# An antibody Fv against a YdhG-like protein

How can one antibody cover aromatic rings, charged side chains and exposed backbone together? That was the problem posed by this site on a YdhG-like domain-containing protein from Bacteroidota. Rings favor nonpolar company, whereas polar groups need well-placed partners to repay the cost of shedding water. All structures and outcomes here were computational predictions, judged at the interface, and none was measured.

Target sequence: MSKSTDSNSIAIDKYLESLPEQQRIALEKLRQTIKEIVPEAQEVISYQMPAYKYHGMLVGFAAFKNHCSFFPWNSKTVEQFKEELKDFSLSKGTIRFTPEKPIPEALLKKIIEARMNDNLSKSKNS

Starting Fv: VH: QVHLQQSGAELLRPGTSVKMSCKASGYTFTDYIIGWTKQRPGHGLEWIGDIIIELGVTNYNEKFKGKATLTADKSSSTAYMQFSSLTSEDSAIYYCARELFYVDDDDRTIYWGQGTSVTVSS VL: DIILTQDELSNPVTSGESVSISCRSSKSLVDPQGLTELNWFLQRPGQSPQLLIYLVSNRASGVSDRFSGSGSGTDFTLEISRVKAEDVGVYYCQQTTQIPLTFGGGTKLEIK

A model of the two together, with the target as the first chain:
Amino acid sequence: MSKSTDSNSIAIDKYLESLPEQQRIALEKLRQTIKEIVPEAQEVISYQMPAYKYHGMLVGFAAFKNHCSFFPWNSKTVEQFKEELKDFSLSKGTIRFTPEKPIPEALLKKIIEARMNDNLSKSKNS
Amino acid sequence: QVHLQQSGAELLRPGTSVKMSCKASGYTFTDYIIGWTKQRPGHGLEWIGDIIIELGVTNYNEKFKGKATLTADKSSSTAYMQFSSLTSEDSAIYYCARELFYVDDDDRTIYWGQGTSVTVSS
Amino acid sequence: DIILTQDELSNPVTSGESVSISCRSSKSLVDPQGLTELNWFLQRPGQSPQLLIYLVSNRASGVSDRFSGSGSGTDFTLEISRVKAEDVGVYYCQQTTQIPLTFGGGTKLEIK
Repeated sequence: MSKSTDSNSIAIDKYLESLPEQQRIALEKLRQTIKEIVPEAQEVISYQMPAYKYHGMLVGFAAFKNHCSFFPWNSKTVEQFKEELKDFSLSKGTIRFTPEKPIPEALLKKIIEARMNDNLSKSKNS
Repeated sequence: QVHLQQSGAELLRPGTSVKMSCKASGYTFTDYIIGWTKQRPGHGLEWIGDIIIELGVTNYNEKFKGKATLTADKSSSTAYMQFSSLTSEDSAIYYCARELFYVDDDDRTIYWGQGTSVTVSS
Repeated sequence: DIILTQDELSNPVTSGESVSISCRSSKSLVDPQGLTELNWFLQRPGQSPQLLIYLVSNRASGVSDRFSGSGSGTDFTLEISRVKAEDVGVYYCQQTTQIPLTFGGGTKLEIK
């Protein structure tokens, strides 16, 4: 699994290095959290944004001018965790946060694990 | 119900630019991706790029970087593609298509606009 | 870039027969952490393309069960049973696993 991993991981390094310091630090921590929860996930660049594959598209993140976004890449997941996410700005499949108000690690774990299970169930059916 | 209405045919001179539009209706515009594809007679289909409407993030086929510029106006539910420095090789039909952003969308149909014919006179 | 190659059909097809359309990829579309994103489109004369099959073998909404897709790795097939006049057009495969997204050159189906 190390072949093209260097080029994609380097691309994510460069993406993060280009960010304002506060966003860079917040997204570096998010990247590390994802790697700890899903060490098997493949880092990729999708739509010029950091993303992770684990039996399909799993999660991703990006920085914007005034916020950061976390993408579970699944519309049902945001609805599933809507109550726990009530203090965050949401769209159909996007959770917006800031470096000052990050998504709690415990909640991130629940979301990522839900997405892992969803992907595994689809993989068994294919 | 889902509909993509593209702007009308264009007849243009070499060296000029064109901006064509793709107006979406019948769905939540910001939930999807709009992709653009070129079709010249006898050359099949060639992907130009796409834009994630919610985020304003674009991807381009390297062949069209610097040539194509993709934008969107959320308030009018309209995606745009601008082509610069036109040549006769740009004469083609250009399609917009609504593509999925989310992996769990139950309606996985890709909806295409009717196409915009561009003719660049030599 | 991933090149998708589609063969021509040697002869027009008789209505009611079955036909197979091939698509071969220059690189394996197997992604151990993802899905095989191979699609099939039909473009009827004078119309925009229509999605038939996604993810190798899943029929899009409203598409007749006369269409089926199969394959893996580099070799993919679209099967059309009981061919009808409305099936006339050009069939394109498309991969969306890797940027740039690419289409096959198309396979024209004609009925005699």

Numbering is sequential along each chain. Binder residues are marked HC (heavy chain) or LC (light chain), and unmarked residues belong to the target.

In the starting model, CDR-H2 gathered around Y47, CDR-H3 lay along W73 to K76 and beside K92 and G93, and CDR-L1 met the stretch from K53 to H55. Each candidate was compared with the working design, the best so far.

## CDR-H3 and the surrounding loops

The first candidate combined F to M at HC position 101, V to I at HC position 103 and Q to L at LC position 33, and it ranked lower. HC F101 had packed against W73, and HC V103 had made a backbone hydrogen bond with it, but their replacements only grazed that residue. LC L33 stayed against K53, Y54 and H55 while losing E40 and Q42. The looser fit at W73 was a plausible cause, though no mutation was isolated.

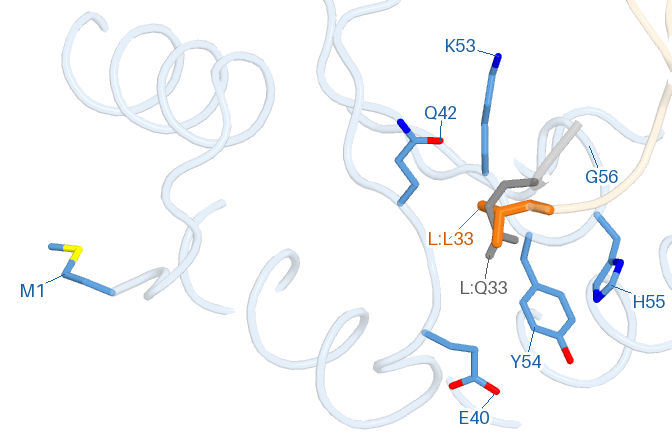
Q to L at LC position 33 near K53, Y54 and H55, with the old side chain gray, the new one orange and target residues blue. Each close-up shows one of several predicted models, with close polar atoms joined by dashes; the text goes by what most predictions agree on, which may be fewer bonds.

D to H at HC position 104 gave a large predicted loss. The aspartate had hydrogen-bonded to the S75 side chain and the backbone of S75 and K76, whereas the histidine variant could not be placed reliably. A short carboxylate suits the free backbone NH groups at the start of a helix, and an imidazole probably could not reproduce that fit.

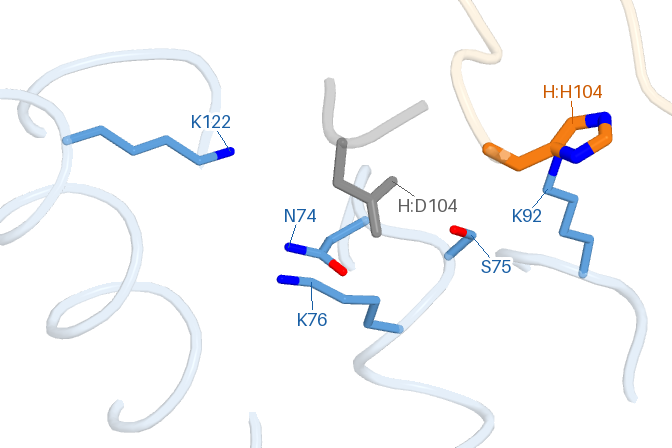
D to H at HC position 104, overlaid on the earlier pose beside N74, S75 and K76.

With F to I at HC position 101, the predicted effect was strongly negative. The phenyl ring had rested on W73, and without it no dependable pose emerged. Isoleucine is also hydrophobic, so the flat shape or reach of the ring seemed to matter.

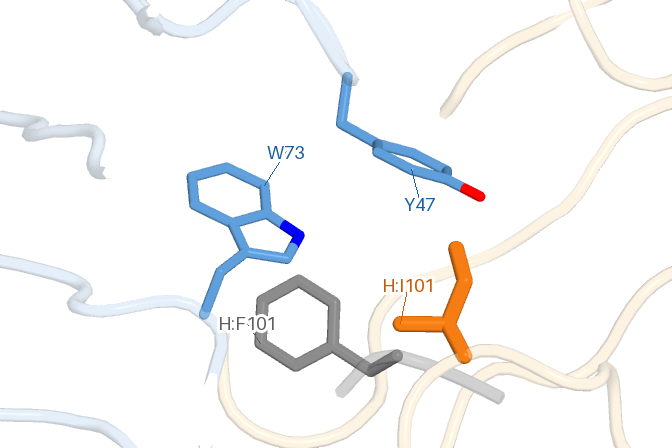
F to I at HC position 101, overlaid on the earlier pose near Y47 and W73.

F to N at HC position 101 ranked far lower too. The asparagine made no lasting contact, and neighboring HC Y102 lost K92 and G93. New contacts from HC V103 to S75 and K92, and from HC D105 to K122, did not compensate. The ring may have helped seat the whole loop.

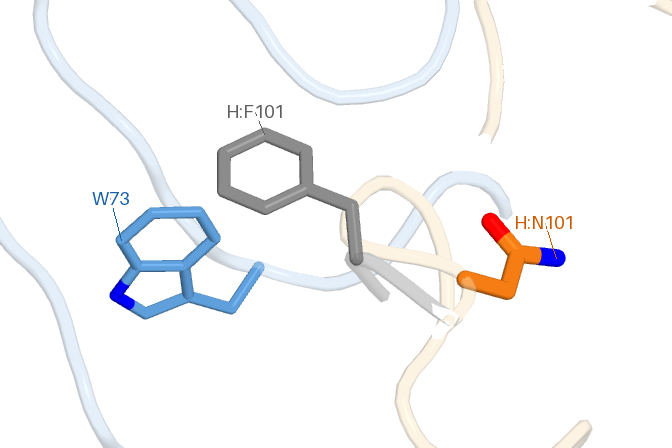
F to N at HC position 101, shown with W73.

Another candidate joined I to F at HC position 52, Y to Q at HC position 102, D to H at HC position 104 and D to W at LC position 31, for a large predicted loss. The original residues had engaged, respectively, Y47, K92 and G93, the segment around S75, and K53. The variant's placement was uncertain. Since the histidine alone had done comparable damage, little could be learned about its companions.

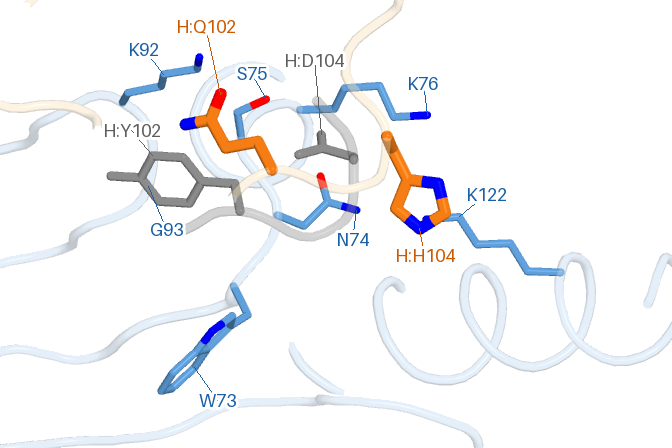
D to H at HC position 104 and Y to Q at HC position 102, overlaid on the earlier pose near S75, K92 and G93.

Combining Y to F at HC position 32, L to V at HC position 55 and D to L at HC position 104 ranked far lower. HC Y32 had made no persistent contact, while HC L55 had touched F71. No reliable complex was modelled. A leucine side chain cannot accept the hydrogen bonds that HC D104 did, which made it a suspect, although blame could not be assigned.

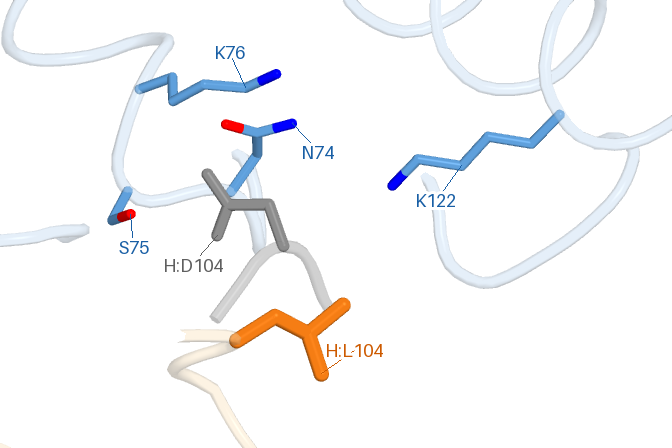
D to L at HC position 104, overlaid on the earlier pose beside N74, S75 and K76.

The predicted effect of L to I at HC position 55, Y to N at HC position 102 and D to E at HC position 105 was strongly negative. Of the original residues, HC L55 had met F71, HC Y102 had covered K92 and G93, and HC D105 had lacked a regular partner. Losing the tyrosine's broad surface might have hurt, but the pose was too uncertain to say.

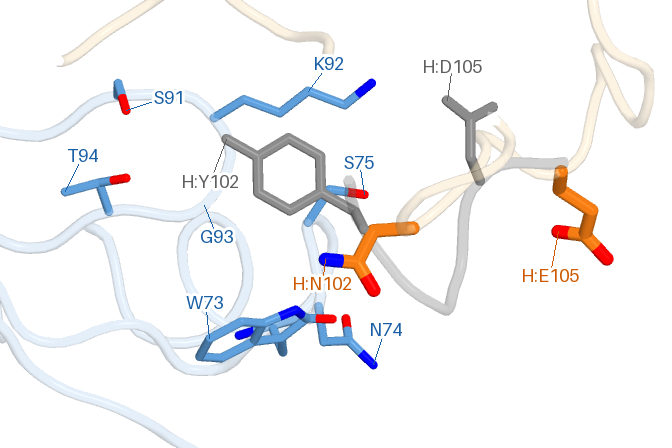
Y to N at HC position 102 and D to E at HC position 105, overlaid on the earlier pose near W73, K92 and G93.

## CDR-L1 and the heavy-chain contacts

Q to M at LC position 33 brought a predicted gain and entered the working design. Methionine gave up glutamine's hydrogen bond to the E40 backbone but kept the packing on Q42, K53 and Y54. Its backbone hydrogen bonding extended from H55 to include Y54 and G56. A flexible, nonpolar side chain apparently let the main chain settle more closely.

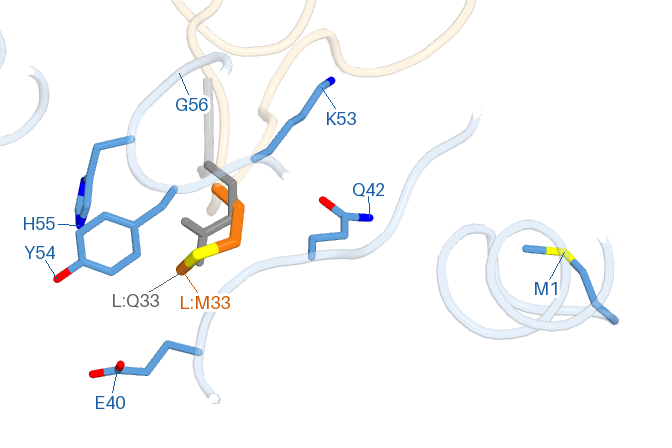
Q to M at LC position 33, shown with Q42, K53, Y54, H55 and G56.

I to V at HC position 52 ranked lower. Both residues packed against Y47, so the contacts offered no clear explanation, though valine has less surface to bury.

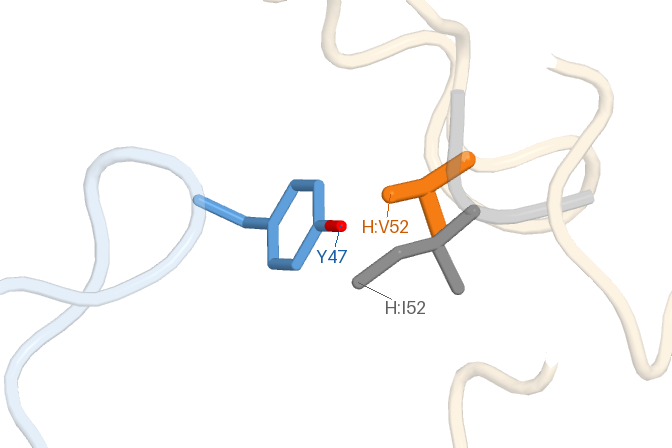
I to V at HC position 52, beside Y47.

A large predicted loss followed L to P at HC position 55, T to N at HC position 58 and Y to I at HC position 102. In the working design, HC L55 had touched M49 and F71, the HC T58 backbone had bonded to Q48, and HC Y102 had lain against N74, S75 and G93. The variant had no trustworthy pose. Proline could have distorted CDR-H2, or the missing tyrosine could have unsettled CDR-H3.

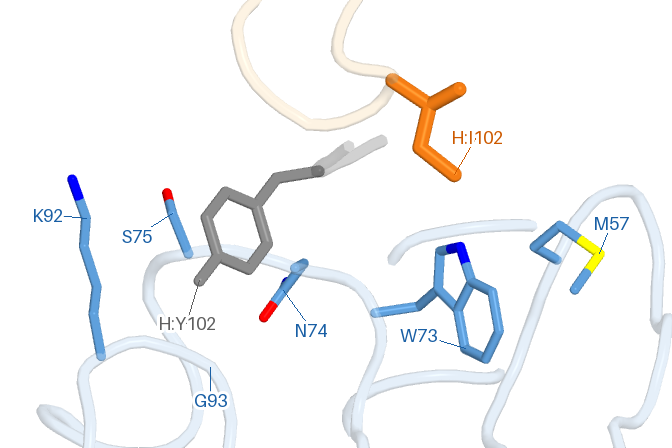
Y to I at HC position 102, overlaid on the earlier pose near N74, S75 and G93.

D to E at HC position 104 ranked far lower. The aspartate's hydrogen bonds around S75 and K76 gave way to an unresolved placement. With charge preserved and just one methylene added, the result suggested that this site demanded exact geometry.

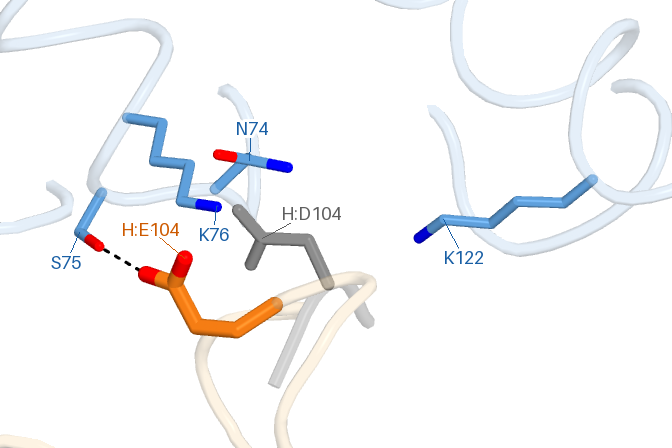
D to E at HC position 104, overlaid on the earlier pose beside N74, S75 and K76.

For I to V at HC position 52, L to P at HC position 100 and D to E at LC position 31, the predicted effect was positive, and all were carried forward. HC V52 still met Y47, LC E31 kept the K53 salt bridge, and HC position 100 made no sustained contact before or after. LC M33 gained E40, while HC D50 lost a hydrogen bond to Y47. Because the valine alone had ranked lower, the benefit presumably came from proline stiffening CDR-H3, glutamate's longer reach, or the combination.

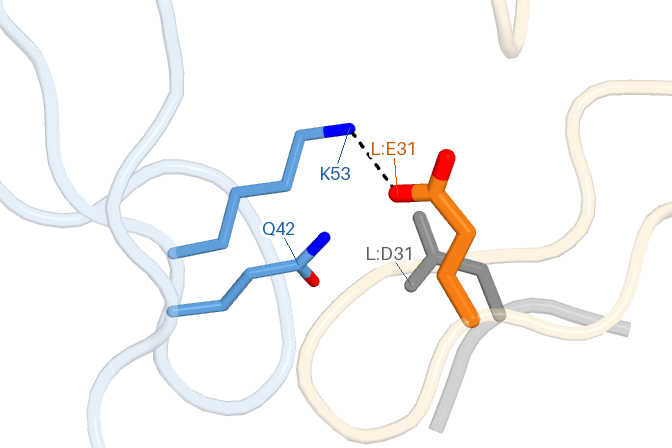
D to E at LC position 31, shown with Q42 and K53.

## Around Y47 and Q48

V to D at HC position 57 produced a large predicted loss. Valine had packed on Y47, but aspartate found no stable partner, the pose moved, and HC V103 lost a backbone hydrogen bond to K122. A carboxylate was probably too costly to bury against that ring.

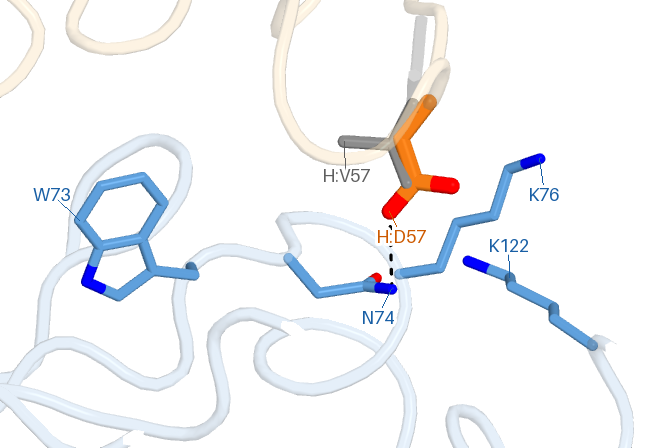
V to D at HC position 57, with the old binder overlaid on the new pose and W73, N74, K76 and K122 drawn.

A candidate carrying I to V at HC position 33, T to I at HC position 58, V to D at LC position 30 and I to T at LC position 99 ranked higher and became the working design. HC V33 retained Y47, and HC I58 kept the backbone hydrogen bond to Q48 while losing threonine's side-chain bond. Neither LC position had a consistent contact before or after. HC E54 gained a salt bridge to R96, HC L55 reached F64 and HC V57 reached Q48. Meanwhile HC D31 lost its K92 salt bridge, HC N59 left Y47 and HC Y102 left N74. CDR-H2 may have seated better, but no single mutation could be credited.

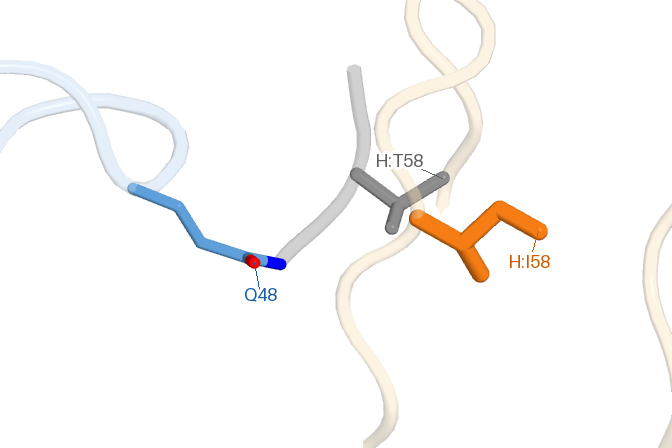
T to I at HC position 58, beside Q48.

## The resulting interface

That candidate was the best overall, ranking far higher than the start with a confidently predicted interface. It carried HC V33, V52, I58 and P100, together with LC D30, E31, M33 and T99.

Final Fv: VH: QVHLQQSGAELLRPGTSVKMSCKASGYTFTDYVIGWTKQRPGHGLEWIGDIVIELGVINYNEKFKGKATLTADKSSSTAYMQFSSLTSEDSAIYYCAREPFYVDDDDRTIYWGQGTSVTVSS VL: DIILTQDELSNPVTSGESVSISCRSSKSLDEPMGLTELNWFLQRPGQSPQLLIYLVSNRASGVSDRFSGSGSGTDFTLEISRVKAEDVGVYYCQQTTQTPLTFGGGTKLEIK

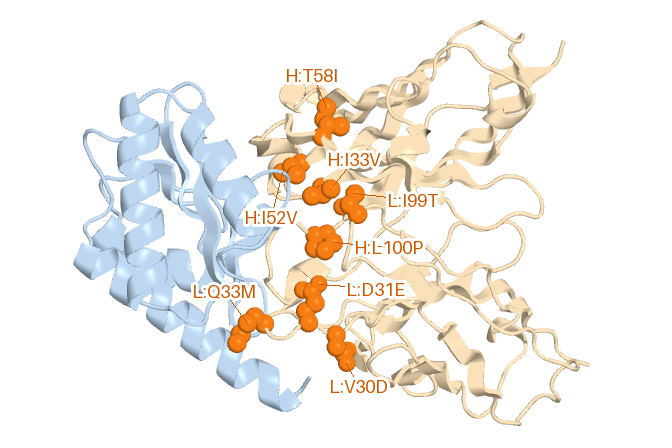
The whole final complex, with the target pale blue, the binder pale orange and side chains that differ from the start as orange spheres.

## What the target wanted

The predictions favored an aromatic ring at HC position 101, where phenylalanine ended up against Y47, M49 and W73, and specifically aspartate at HC position 104, beside S75. They also favored nonpolar side chains around Y47, notably HC V57, and methionine at LC position 33, with its backbone paired to H55 and G56. HC Y102 and HC L55 looked worth keeping, although neither was changed alone. Acidic residues complemented the basic rim in the final model: LC E31 met K53, HC E54 met R96, HC D105 met K122 and HC D107 met K92.

The predictions argued against removing the ring at HC position 101, lengthening or replacing HC D104, putting aspartate at HC position 57, or trimming HC I52 on its own.